Scientist: What surface does this minibinder cover on its target, a Clp R domain-containing protein from an unclassified Mycobacterium?

The target is: MFERFTETARQSIVGSQREAKSLNQASVGAELLLVSVLDQPDPILGPILESHGINAAAVRGRIWAVCDAGGETPSGHIPFSPEVKKALELSLRESLGLGHTEIGPLHLLLGVLAEGDNAGVQTLRDLNVDVAALTRELKTRAG

The starting binder is: QRRFSGADSLEEGMKLFDENPDVQKEKLEKRKKEAEKNGKPVSEAELMRLFIDLFDEVMEELQ

Colleague: It covers the target's N-terminus, neighbouring helices and a loop, where hydrophobic side chains lie among charged ones. The binder's second and fourth helices make most of the contact. Every structure and outcome here is computed, not measured.

Scientist: Does D18A+A45G+I52V improve or worsen binding?

Colleague: It greatly worsens predicted binding. On the binder's fourth helix, Val52 no longer reaches target Phe2, and Gly45 gives up packing against target Glu89 and Arg93. Binder Asp18 had little contact to lose. Reduced packing is a plausible cause.

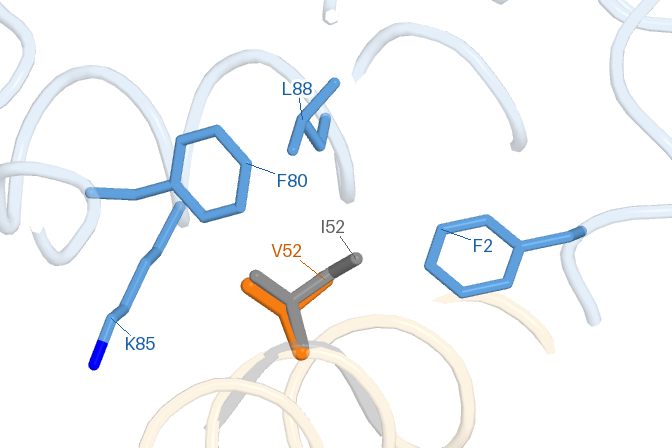
I52V, with the old side chain gray, the new one orange, and target Phe2, Phe80, Lys85 and Leu88 blue. The close-ups each come from a single predicted structure, whose polar contacts are dashed; the text goes by what most predictions agree on, which may be fewer bonds.

Scientist: Would D56L+E60R strengthen the grip?

Colleague: No, the predicted grip is far weaker, with no reliable placement of the binder. Its Asp56 had hydrogen-bonded to target His77 and the Phe80 backbone and paired with Lys85, while its Glu60 only grazed the target. Leucine cannot make those polar bonds.

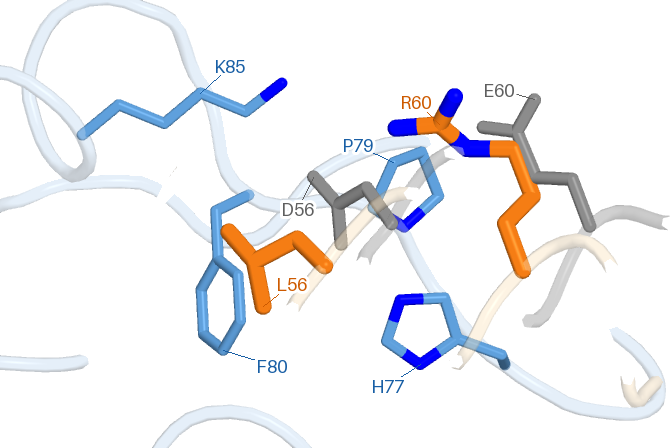
D56L+E60R laid onto the earlier pose, beside target His77, Pro79, Phe80 and Lys85.

Scientist: What's the verdict on E11M+M48A?

Colleague: Unfavourable, with much weaker binding expected. Binder Met48 lay against target Met1, Phe5, Glu89 and Leu92, and alanine keeps only Met1. That probably leaves a hollow, which binder Met11's added contact with target Arg10 cannot offset.

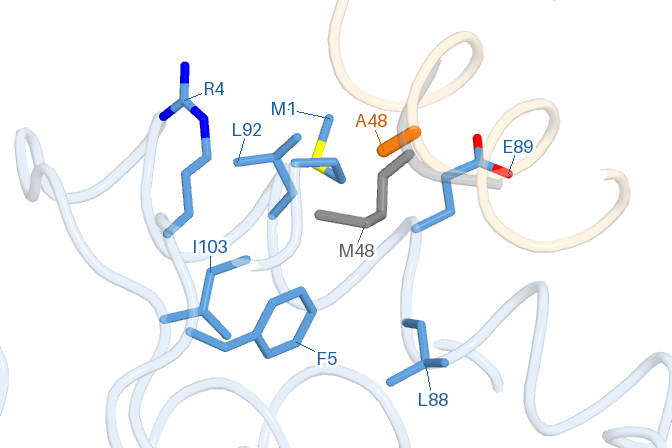
M48A among target Met1, Phe5, Glu89 and Leu92.

Scientist: Can you tell me whether A7L+L10I+E60L improves or worsens binding?

Colleague: It improves predicted binding, and this candidate becomes the running best. Leu7, on the binder's first helix, reaches target Arg18, and Leu60, on the fourth, settles against target His77 and Pro79. Binder Ile10 keeps target Val14, Gln17 and Phe80 but loses Ile13. Broader packing may explain the gain, though no mutation is isolated.

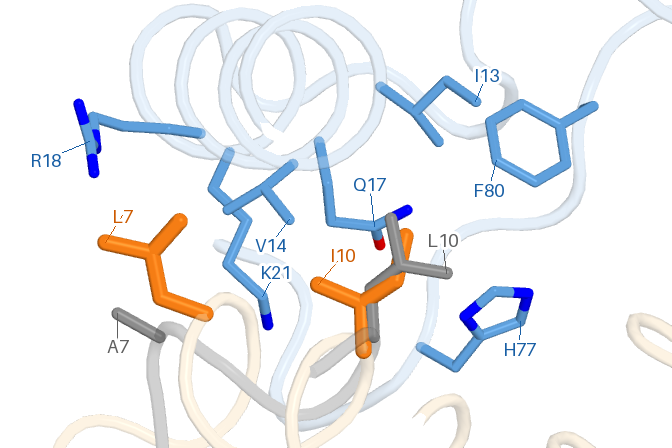
L10I and A7L near target Val14, Gln17, Arg18 and Phe80.

Scientist: Would adding I10V+L47Q+R49M tighten the hold?

Colleague: No, the modelled hold weakens. Val10 falls short of target Phe80, Gln47 mostly lets go of target Met1, and Met49 cannot keep arginine's salt bridge to target Glu89. Any of these could contribute.

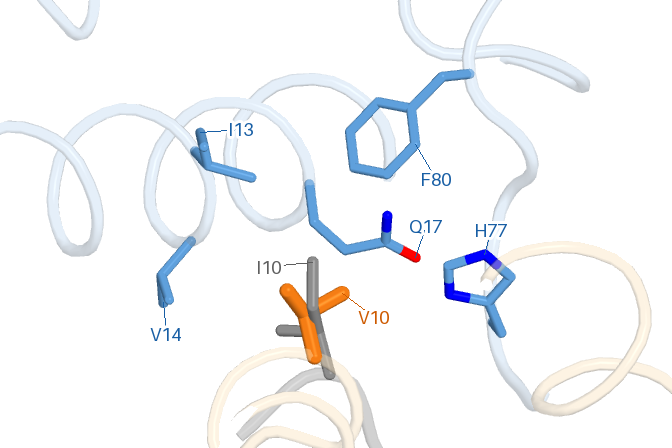
I10V beside target Val14, Gln17 and Phe80.

Scientist: What's the verdict on D8K+A45V?

Colleague: Unfavourable: predicted binding is weaker. Binder position 8 makes no lasting contact either way. Val45 adds target Leu92, but contacts with target Met1, Phe2 and Leu96 are lost elsewhere, so the branched side chain may disturb the fit.

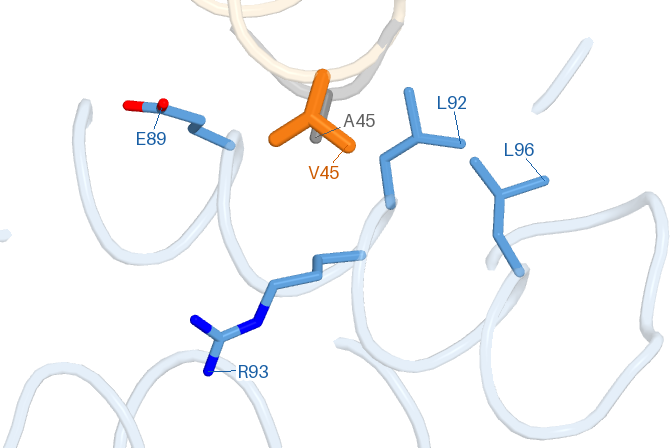
A45V beside target Glu89, Leu92 and Arg93.

Scientist: Does L7A+S9T+I10D help or hurt?

Colleague: It hurts predicted binding badly. Ala7 loses target Arg18, while Thr9 changes little. Asp10 hydrogen-bonds to target Gln17 and His77 but abandons Val14 and Phe80, a hydrophobic patch that probably suits a charge poorly.

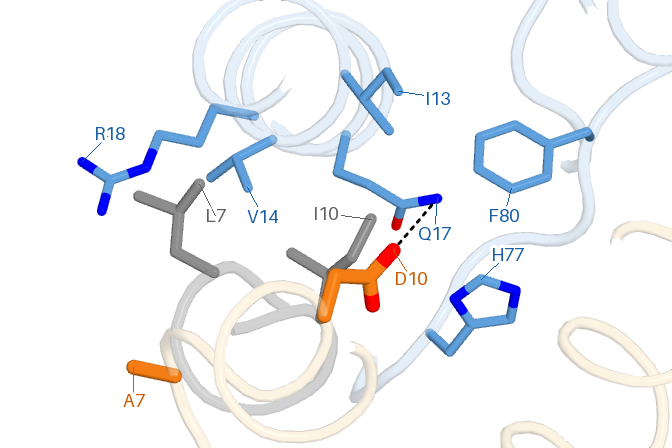
I10D and L7A near target Val14, Gln17, Arg18, His77 and Phe80.

Scientist: Would G6L+E44L+D56K strengthen the grip?

Colleague: No, it is expected to be far weaker, and no dependable pose emerges. Binder Gly6 was peripheral, but Glu44 and Asp56 formed salt bridges with target Arg4 and Lys85. Both acids are gone, and the new lysine may repel target Lys85.

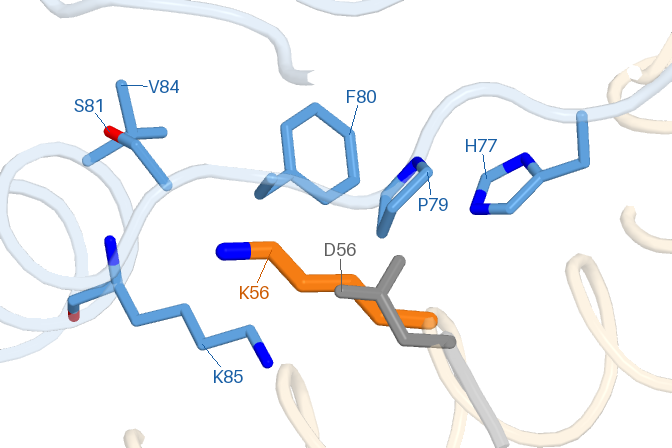
D56K laid onto the earlier pose, near target His77, Phe80 and Lys85.

Scientist: What's the verdict on D8K+M14I?

Colleague: Neutral. Predicted binding is about unchanged, so the running best stays. Lys8 just brushes target Lys21. Ile14, on the binder's second helix, keeps target Phe2 but drops Ile13 and Val14, apparently at little net cost.

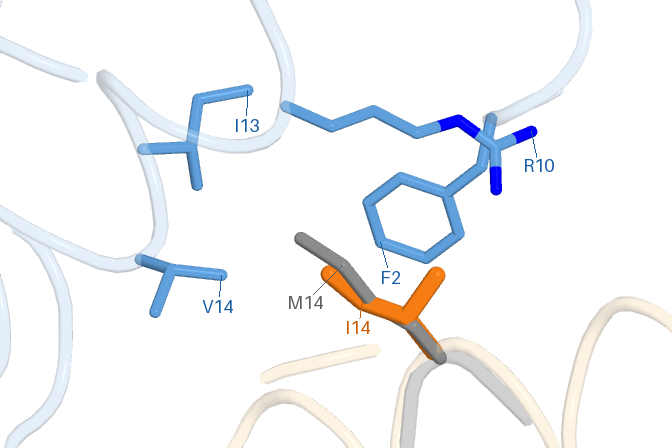
M14I beside target Phe2, Ile13 and Val14.

Scientist: Does M14I+Q24V improve or worsen binding?

Colleague: It improves it in the prediction, and both mutations carry forward. Ile14 again touches only target Phe2, and binder Met48 gains target Leu88. Position 24, on the binder's third helix, has no stable target contact before or after. The previous candidate hints that Val24 matters, but the contacts don't show why.

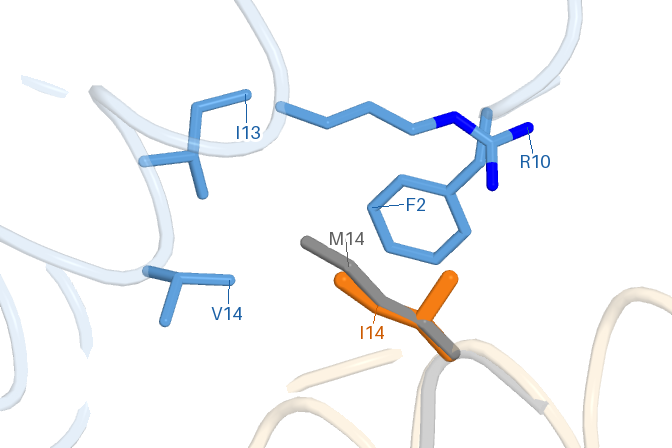
M14I with target Phe2, Arg10, Ile13 and Val14.

Scientist: Would E11L+D18P+L28V strengthen binding?

Colleague: No, modelled binding falls sharply and the binder shifts. Its Glu11 had touched target Val14, its Asp18 had paired with target Arg10, and its Leu28 had rested on target Met1. All these contacts vanish, and proline may also distort the second helix.

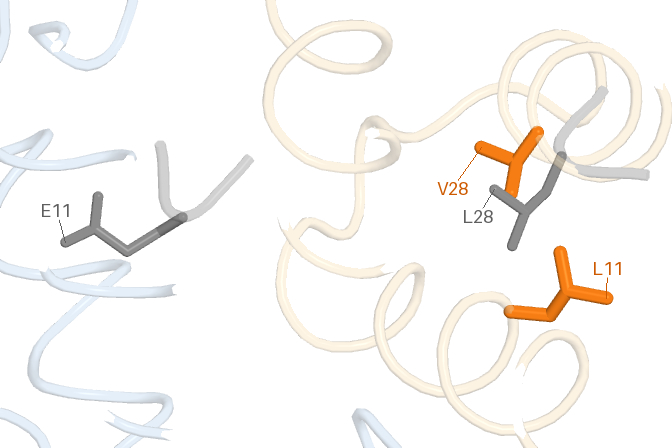
E11L and L28V, with the old binder laid onto the new pose and no target residue near enough to draw.

Scientist: What's the verdict on F17Y+E44K+F51Y?

Colleague: Unfavourable, with far weaker predicted binding. Lys44 puts a positive charge beside target Arg4, where glutamate made a salt bridge. Tyr17 loses target Phe2, although Tyr51 retains target Met1 and Phe2. Repulsion and lost packing may both count.

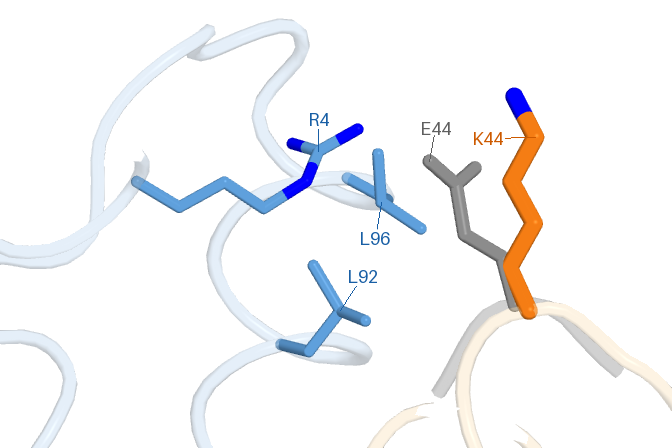
E44K beside target Arg4, Leu92 and Leu96.

Scientist: Can you tell me whether E11K+L60I improves or worsens binding to the target?

Colleague: Neither; the prediction looks neutral, and the mutations aren't kept. Lys11 still lies against target Val14, despite the like charge of target Arg18 nearby. Ile60 keeps target Pro79 but loses His77, which seems tolerable.

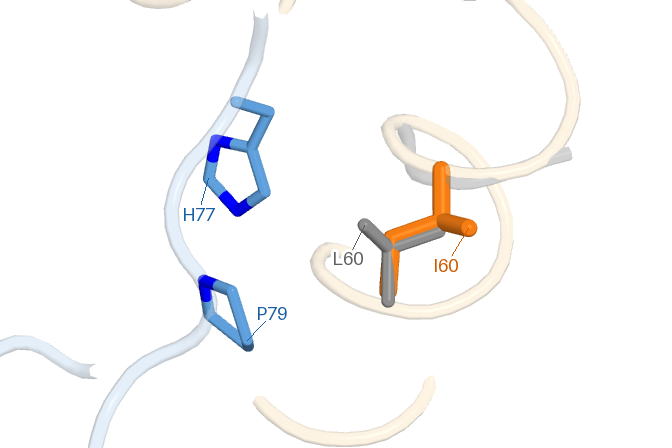
L60I beside target His77 and Pro79.

Scientist: Would F51M+D56P firm up the grip?

Colleague: No, the computed grip is much weaker and the pose uncertain. Binder Phe51 had covered target Met1 and Phe2. Proline removes binder Asp56's bonds to the target loop and Lys85, and may kink the fourth helix.

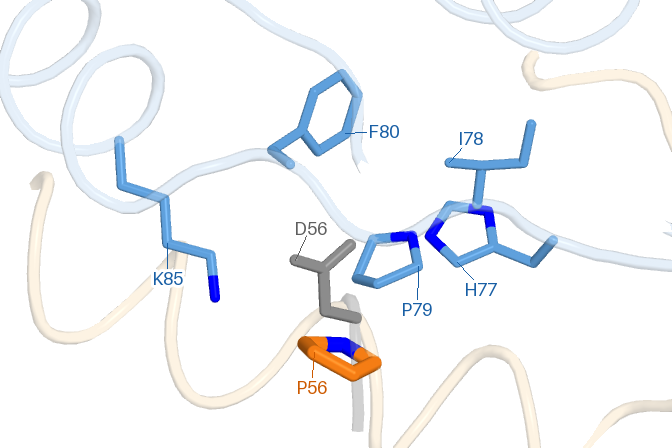
D56P laid onto the earlier pose, near target His77, Pro79, Phe80 and Lys85.

Scientist: What's the verdict on L47F+R49Y+M59N?

Colleague: Strongly unfavourable for predicted binding. Binder Leu47, Arg49 and Met59 had engaged target Met1, Glu89 and His77, respectively. Extra bulk or the missing salt bridge could be responsible, but there is no trustworthy pose to judge from.

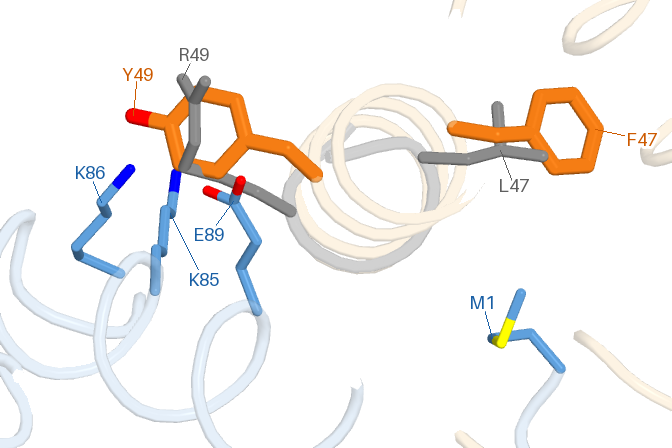
R49Y and L47F with target Met1, Lys85, Lys86 and Glu89.

Scientist: Does F55H+L60I improve or worsen binding?

Colleague: It greatly worsens expected binding. Binder Phe55 spanned target Phe2, His77 and Phe80, whereas histidine keeps only Phe2. Since L60I appeared in a neutral candidate, the smaller, more polar ring is the likelier cause.

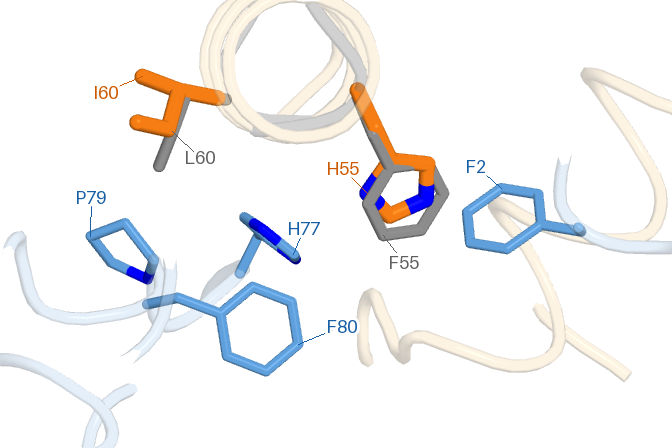
F55H+L60I beside target Phe2, His77, Pro79 and Phe80.

Scientist: Which candidate is best overall?

Colleague: The one carrying A7L+L10I+M14I+Q24V+E60L, which is predicted to bind far better than the start, with a confidently modelled interface.

Its sequence is: QRRFSGLDSIEEGIKLFDENPDVVKEKLEKRKKEAEKNGKPVSEAELMRLFIDLFDEVMLELQ

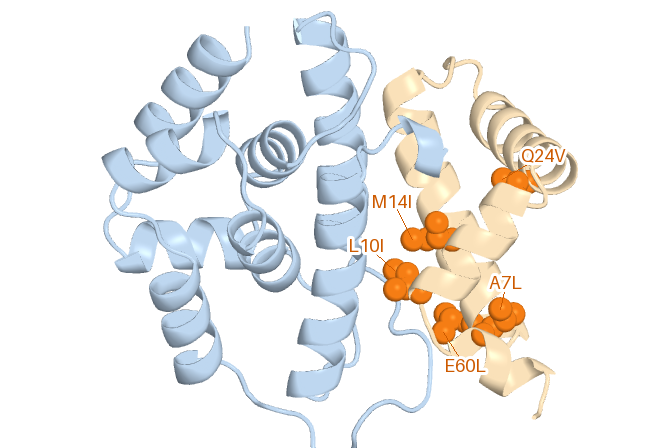
The final complex, with the target pale blue, the binder pale orange and side chains that differ from the start as orange spheres.

Scientist: So what does this target want from a binder?

Colleague: The predictions favour a hydrophobic core of binder Met48, Phe51, Ile52 and Phe55 over target Met1, Phe2, Phe80 and Leu88. Around it, they favour complementary charges: binder Glu44 with target Arg4, binder Arg49 with target Glu89, and binder Asp56 with target Lys85, where the acid also hydrogen-bonds to the loop. Every candidate replacing Asp56 lacks a reliable pose, though each carries other mutations too.

Toward the edges, they favour nonpolar side chains at binder positions 7, 10, 14 and 60. Because the mutations come in groups, these preferences are inferences. The predictions argue against shrinking the core, putting polar residues at binder positions 10 or 55, reversing salt-bridge charges, and placing proline in the contacting helices.